User: What surface does the binder cover on this EF hand domain-containing protein from Hexamita inflata? The sequence may be just one domain of it.

Target: MGCSSNAHVHSKVIKTDERGIHHYPVDELIKEFNLADKDKSGSLNVDEIIALMLKLGVKLDTTQRSEVEKLMMIADDQKTKKLEFHEFKQFMYAILNSSPQATVTFLFFVGDKDESGTIEQVELFKILKKAGSKATEEQVKEYMKHQMKADSKCVDLKTFKELLIHLKVK

Starting binder, a 78-residue miniprotein: SNEEIKELIKELLEALREHYGDDNEDVNEFIKEFEGVSDPNLSFFFARILFKFGFTDSEEISDLLEEIFILIEKMEQQ

Co-folded model of the target and the binder:
């Protein structure tokens, strides 16, 4: 009873690991990216991304386009308003494990580049910087040192949210 | 509720203005932008404030950020 029906959707396999994290097979993303890249530029614009999201079964109402655009800008490392394949892969991974309304969760998964369900300190700092934080790398390092076990160099989603809530310097 | 979140964001913006001064460009831009924020965009709007000001030495701002974040998280699970 949970089957989704869509005339333009190819059969796809979403894999869910033991922690509940969803993954697209890379081969399927490559195929879909190449089909959506109509001008063979190597990147997808907003309209191409939205069309591909709909094809892959992501449901968007008409009011959510601006949210998708804003989320694309977070994944757009080159600030070109287009996504190359690597950025697209990260964007889809984040969308699959979050929603347009779950922005903090989305940002975590954009930073989780190896899809391990955790991010390292350097990645945490980069995500904060992308989101406009004025925190310095040293402030983030000191916070993690004092709020986490000395041996821990990675944060999971729960810890990421806790760090954001308690981002006090001291 | 969205109304509760909006009221707390209003309190947060007032606390930010008081803490950083009336001439802080980032705070003034958020205040102006808040006037036009729709309910579906509240989470994204708040996240931007959280990331910009989350490393604060103000307990009032930190407590408001925490309270709003918790409410948004509860709504996202609905």
């Amino acid at each position: 009873m949970g089957c989704s029906s869509n005339a333009h959707v190819h059969s796809k396999v979403i894999k869910t690991d033991e922690r509940g994290i969803h993954h697209y097979p890379v081969d399927e993303l490559i195929k879909e990216f190449n089909l959506a890249d109509k001008d063979k530029s190597g990147s997808l614009n907003v309209d191409e991304i939205i069309a591909l999201m709909l094809k892959l079964g992501v449901k968007l109402d008409t009011t959510q386009r601006s949210e998708v655009e804003k989320l694309m800008m977070i994944a757009d490392d080159q600030k070109t308003k287009k996504l190359e394949f690597h950025e697209f892969k990260q964007f889809m991974y984040a969308i699959l494990n979050s929603s347009p309304q779950a922005t903090v969760t989305f940002l975590f998964f954009v930073g989780d580049k190896d899809e391990s369900g955790t991010i390292e300190q350097v990645e945490l700092f980069k995500i904060l910087k992308k989101a406009g934080s004025k925190a310095t790398e040293e402030q983030v390092k000191e916070y993690m040192k004092h709020q986490m076990k000395a041996d821990s160099k990675c944060v999971d989603l729960k810890t990421f949210k806790e760090l954001l809530i308690h981002l006090k310097v001291k | 509720s969205n109304e509760e979140i909006k009221e707390l964001i209003k309190e947060l913006l007032e606390a930010l203005r008081e803490h950083y001064g009336d001439d802080n460009e980032d705070v003034n831009e958020f205040i102006k932008e808040f006037e036009g924020v729709s309910d579906p965009n509240l989470s994204f709007f708040f996240a931007r404030i959280l990331f910009k000001f989350g490393f604060t030495d103000s307990e009032e701002i930190s407590d408001l950020l925490e309270e709003i974040f918790i409410l948004i998280e509860k709504m996202e699970q609905q």

Model: The site spans target helices bearing E67 to I74, T103 to L107, L128, A131, Q139, Y143 and K161 to I165, plus neighboring loops. It mixes hydrophobic and charged side chains. Every structure and effect on binding described here is computed, not measured. The starting binder has no reliably predicted position on the target.

User: What does F44L do, in the binder's third helix?

Model: F44 has no known partners, since the starting placement is uncertain. Predicted binding is essentially unchanged, and the starting design remains the running best. The smaller leucine leaves the placement just as unclear.

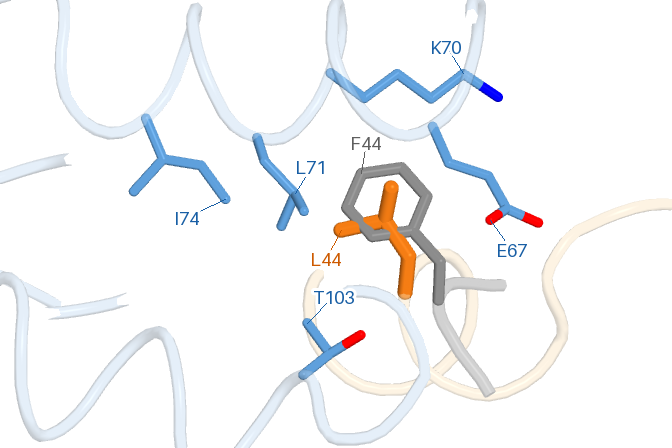
Binder change F44L near target K70, L71 and T103, with the old side chain gray, the new one orange and target residues blue. Dashes in these pictures mark polar contacts in a single prediction; the text follows the consensus of the predictions, so the two can differ.

User: And P40H with L50V?

Model: P40 sits in a loop and L50 in helix 3, neither with assignable contacts. Computed binding goes down, so both changes are dropped. The variant also lacks a dependable placement, leaving no contacts to explain the decline.

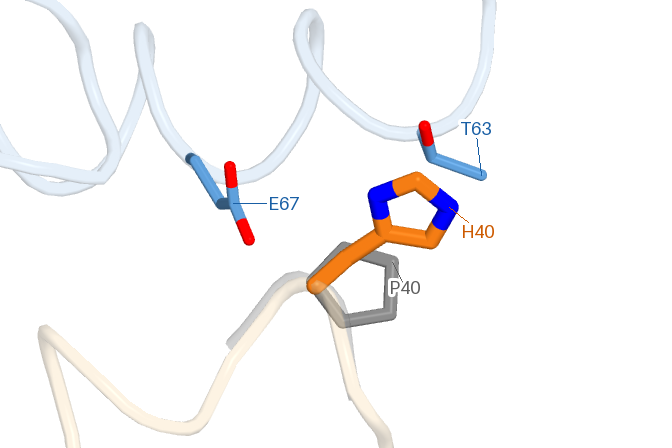
P40H shown with target T63 and E67.

User: What about F51V with K52R, both in helix 3?

Model: Neither old residue has established partners. The pair is predicted to boost binding and becomes the running best. The binder now settles onto the target, with V51 against target L128, A131 and S133, and R52 along target K134. Compact valine may fit where a ring cannot, though neither change can be credited alone.

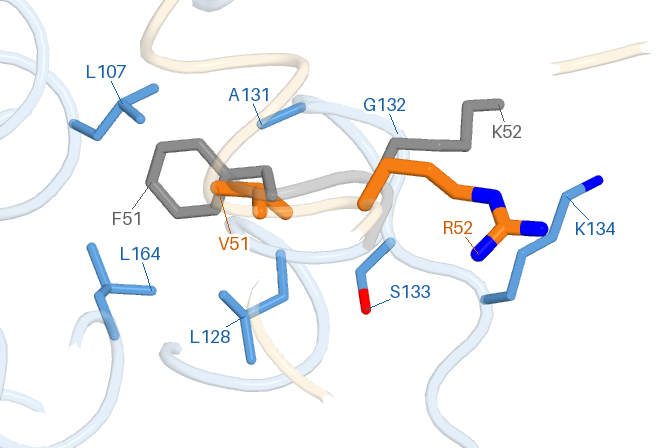
F51V and K52R beside target L128, A131, S133 and K134.

User: How does P40V fare?

Model: This loop proline rests against target Q64. Predicted affinity stays about level, and the running best keeps proline. Valine touches Q64 too, suggesting that either small nonpolar residue serves. Binder F55 also reaches target L128, without evident benefit.

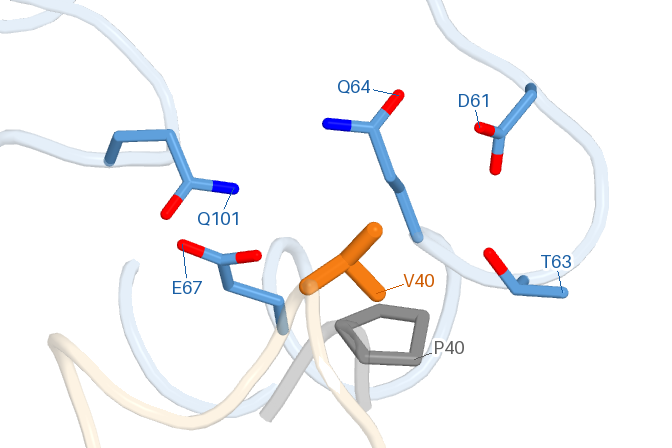
P40V near target T63, Q64 and E67.

User: Suppose D26L comes with E66I?

Model: D26, in helix 2, grazes target K134, while E66, in helix 4, lies against target I165. Predicted affinity falls sharply, and the pair is discarded. The binder loses its defined placement. Both changes swap a charge for a hydrophobic group, perhaps where polarity is needed, but their effects cannot be separated.

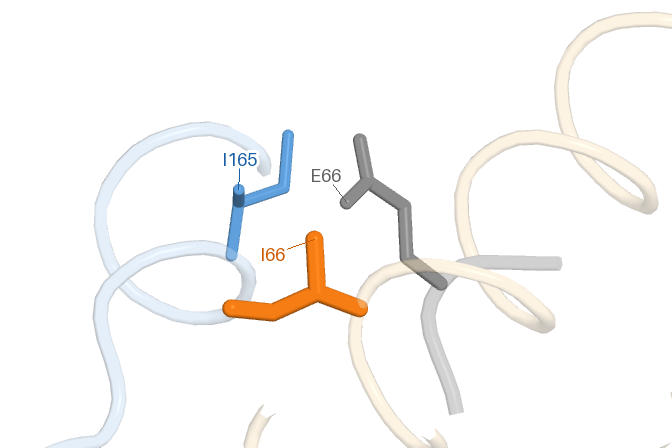
E66I next to target I165.

User: What happens with R52W?

Model: R52 runs alongside target K134. Tryptophan is predicted to destabilize the complex severely, so arginine stays. The model can no longer place the binder with confidence. A bulky, rigid ring probably fits this target loop less well than a flexible chain.

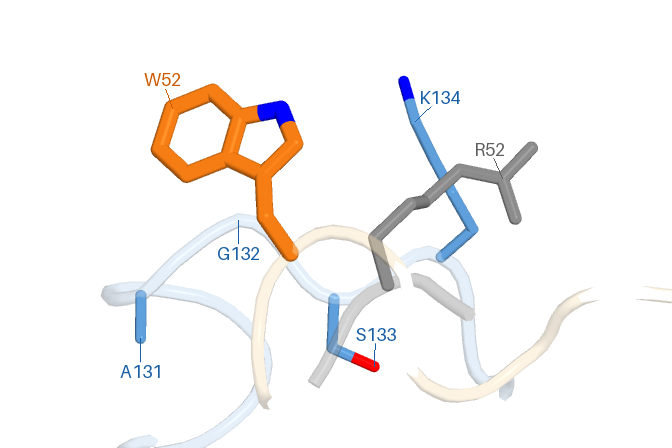
R52W by target G132, S133 and K134.

User: And G54F, in the loop after helix 3?

Model: The glycine only brushes target L167 and K168. Computed binding goes up, making this the running best. F54 nestles against target L128, Y143 and L164, and its backbone hydrogen-bonds to target H166. The ring likely covers hydrophobic surface that glycine leaves open. Elsewhere, binder D26 gains a salt bridge to target K134, and R52 a hydrogen bond to the target G132 backbone.

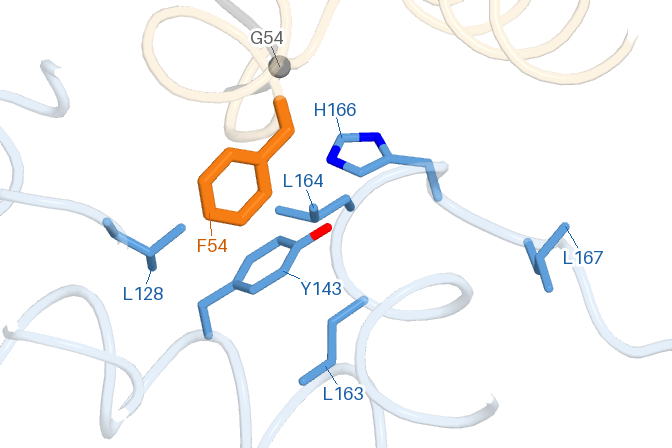
G54F among target L128, Y143, L164 and H166.

User: What comes of F45L plus E66K?

Model: F45, in helix 3, makes no lasting target contact, and E66 leans on target I165. Predicted binding is improved, and both changes are carried forward. L45 still has no steady partner, and K66 only skims target I165 and L167. Binder N41 now hydrogen-bonds to target E67 instead of S66, while F54 trades target L128 for L163 and closer contact with H166. A small repositioning may be responsible, but the contacts give no clear explanation.

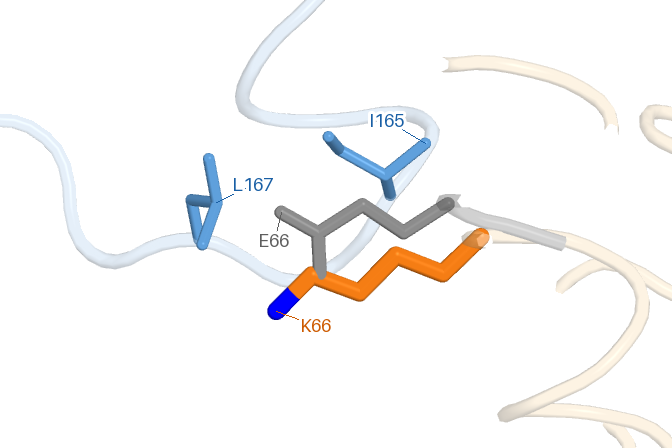
E66K alongside target I165 and L167.

User: What about R48A, in helix 3?

Model: R48 makes only glancing contact with target A131. Predicted affinity falls steeply, and the running best keeps arginine. Alanine has no steady partner, and binder F54 stops nestling against target L163 and H166. The arginine's faint contact does not account for so large an effect; it may support the binder's shape or orientation.

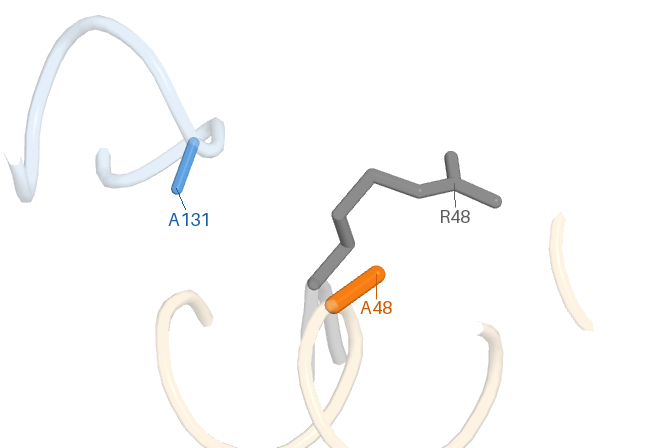
R48A opposite target A131.

User: How do F44I and F55E do together?

Model: F44 touches target K70 and I74, and its backbone hydrogen-bonds to target T103. F55, in the loop, covers target A135, Q139 and Y143. The pair is predicted to diminish binding greatly and is set aside. I44 shifts to target E67 and L71 while retaining the hydrogen bond, E55 keeps only Y143, and binder F54 loses target L163 and H166. A charge beside the hydrophobic patch could be costly, as could losing the ring at 44.

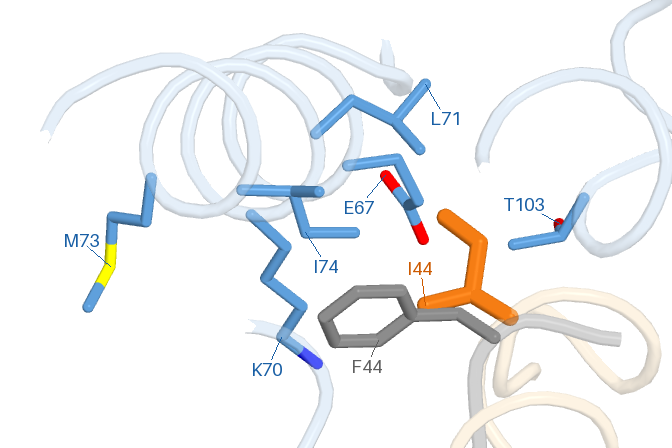
F44I amid target E67, K70, L71, I74 and T103.

User: And F55L alone?

Model: Again the old ring spans target A135, Q139 and Y143. This change is predicted to stabilize the complex and joins the running best. L55 touches just Y143. Binder F54 regains target L128 while easing away from L163 and H166, and binder E76 reaches target Q101. A smaller side chain that stays hydrophobic may give F54 room to settle.

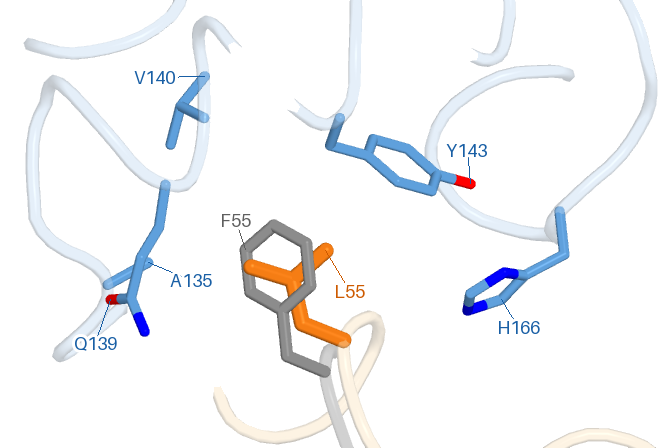
F55L near target A135, Q139 and Y143.

User: What does F54H do?

Model: F54 sits against target L128, Y143 and L164, with its backbone bonded to H166. Predicted binding is reduced, so phenylalanine stays. Histidine instead hydrogen-bonds to target S133 and touches L167. Binder D26 loses its salt bridge, and L55 moves from target Y143 to A135. The more polar ring seems a poorer match for this hydrophobic patch.

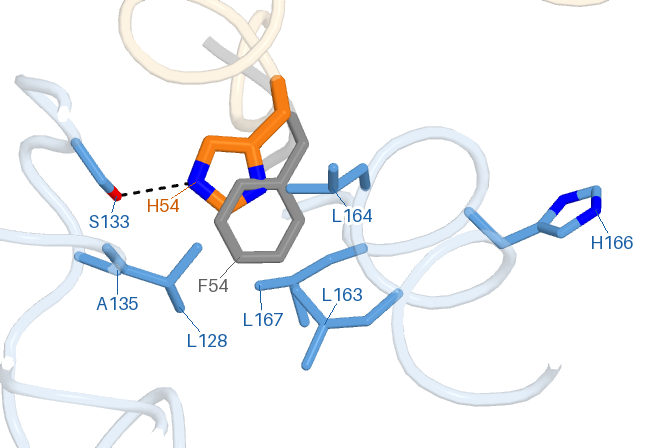
F54H with target L128, S133, L164 and L167.

User: What about L55I with F69Q?

Model: L55 meets target Y143, and F69, in helix 4, lies across target V104, K161 and I165. Computed binding goes down, and neither change is kept. I55 adds target V140, but Q69 retains only I165, and binder E76 leaves target Q101. Lost hydrophobic coverage at 69 is a plausible cause, although isoleucine's branching could also matter.

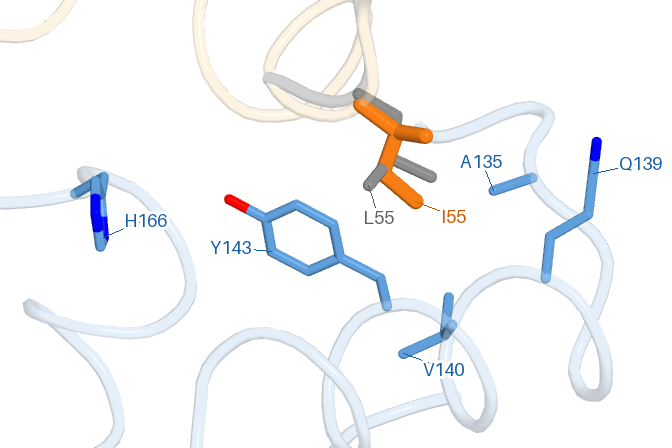
L55I beside target V140 and Y143.

User: And D26Y?

Model: D26 forms a salt bridge with target K134. Predicted affinity falls, so the aspartate is retained. Tyrosine still lies against the lysine but cannot pair with its charge, which likely explains the difference.

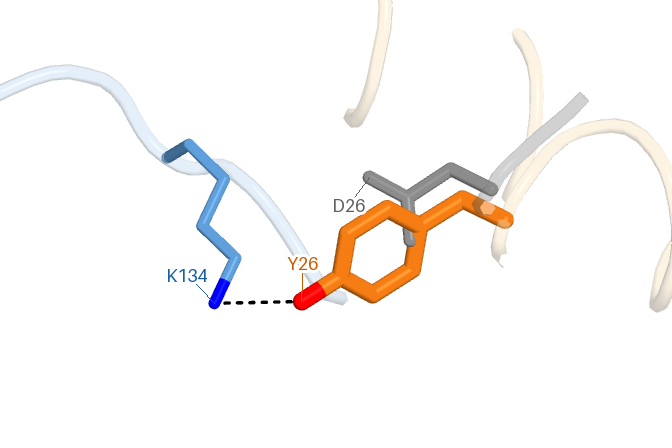
D26Y facing target K134.

User: How about R52E with F69W?

Model: R52 touches target K134 despite their like charges, and F69 covers target V104, K161 and I165. Computed binding goes down a long way, leaving the running best as it is. E52 only grazes target G132 to K134 and forms no salt bridge. W69 keeps the same partners, while binder F44 loses its backbone bond to target T103. Arginine's reach may matter more than its charge, or tryptophan may be too large.

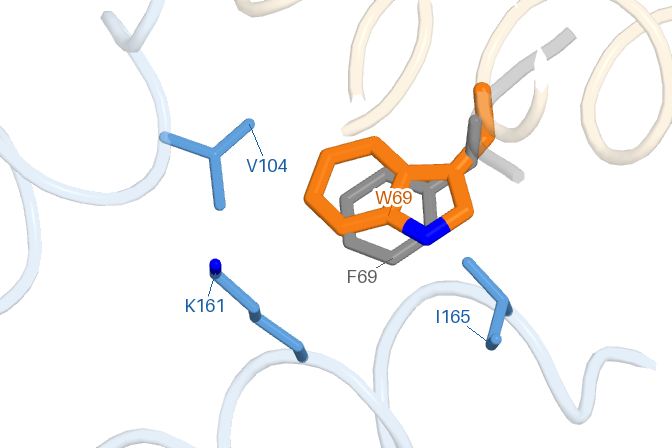
F69W against target V104, K161 and I165.

User: What follows from V51D and F69S?

Model: V51 tucks against target L128, A131 and S133, and F69 against target V104, K161 and I165. Predicted binding is greatly reduced, and the pair is dropped. No trustworthy placement remains. Burying an aspartate and removing a hydrophobic ring could each disrupt the interface.

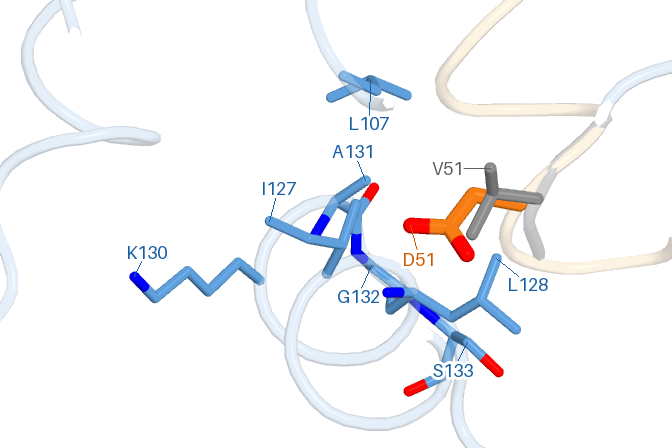
V51D, with the variant laid onto the earlier design's pose, near target L128, A131 and S133.

User: And R48K with F69Y?

Model: R48 brushes target A131, and F69 has its usual partners. The combination is predicted to diminish binding and is not carried forward. Both new residues keep those contacts, but binder F54 slips from target L128 and Y143 toward L163, and binder E73 loses its close fit with target K161. Even similar side chains seem able to shift the interface, though which one does so is unresolved.

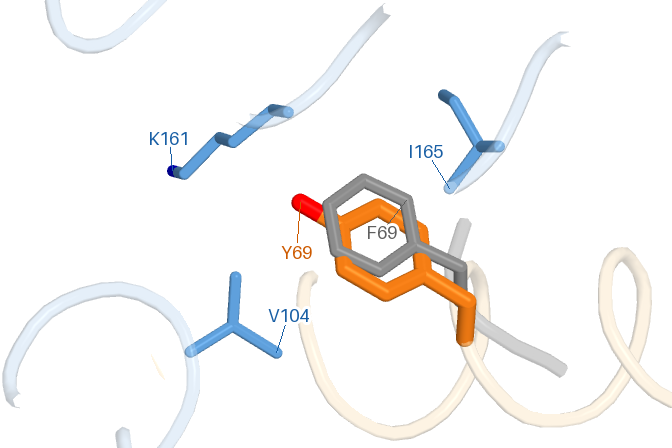
F69Y by target V104, K161 and I165.

User: What do E33R and A47V do?

Model: E33, in helix 2, lightly touches target K70, and A47, in helix 3, sits against target T103. Predicted affinity falls, so the running best stands. R33 has no steady partner, while V47 adds target V104. Binder S43 and F44 lose hydrogen bonds to T103, though R48 gains one to the target A131 backbone. Valine may wedge the helix away, or target K70 may repel the new arginine.

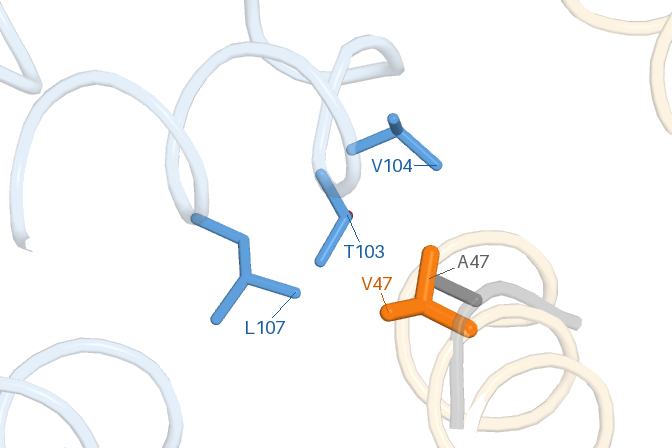
A47V next to target T103, V104 and L107.

User: Which design is best overall?

Model: The one carrying F45L, F51V, K52R, G54F, F55L and E66K. Its predicted binding is far better than the start's, and its interface is modelled with confidence.

Final binder: SNEEIKELIKELLEALREHYGDDNEDVNEFIKEFEGVSDPNLSFLFARILVRFFLTDSEEISDLLKEIFILIEKMEQQ

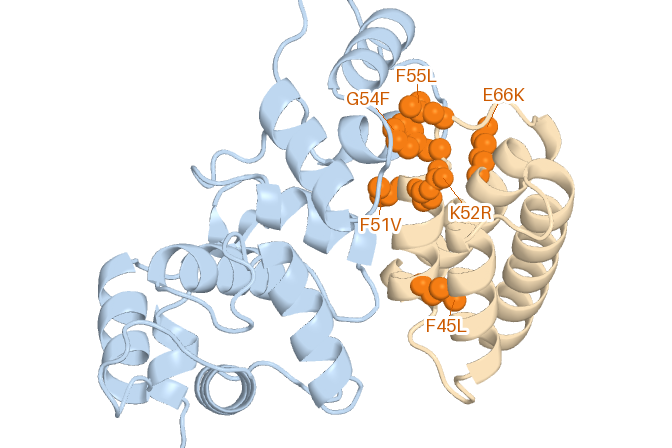
The whole final complex, with the target pale blue, the binder pale orange and side chains that differ from the start as orange spheres.

User: So what does this target want from a binder?

Model: The predictions favor a hydrophobic center: phenylalanine at binder position 54 against target L128, Y143 and L164, leucine at 55, and compact valine at 51. Around it, they favor aspartate at 26 to pair with target K134, and arginines at 48 and 52.

With less certainty, since the evidence comes from paired changes, they favor phenylalanine at 69 over target V104, K161 and I165, phenylalanine at 44 by target K70 and L71, and alanine at 47, where binder S43 and F44 hydrogen-bond to target T103 nearby. L45 and K66 help as a pair, and binder E73 supplies a salt bridge to target K161.

They disfavor histidine at 54, tryptophan at 52, alanine at 48 and tyrosine at 26. Acidic residues at 51, 52 or 55 also look risky, though each appears only alongside another change.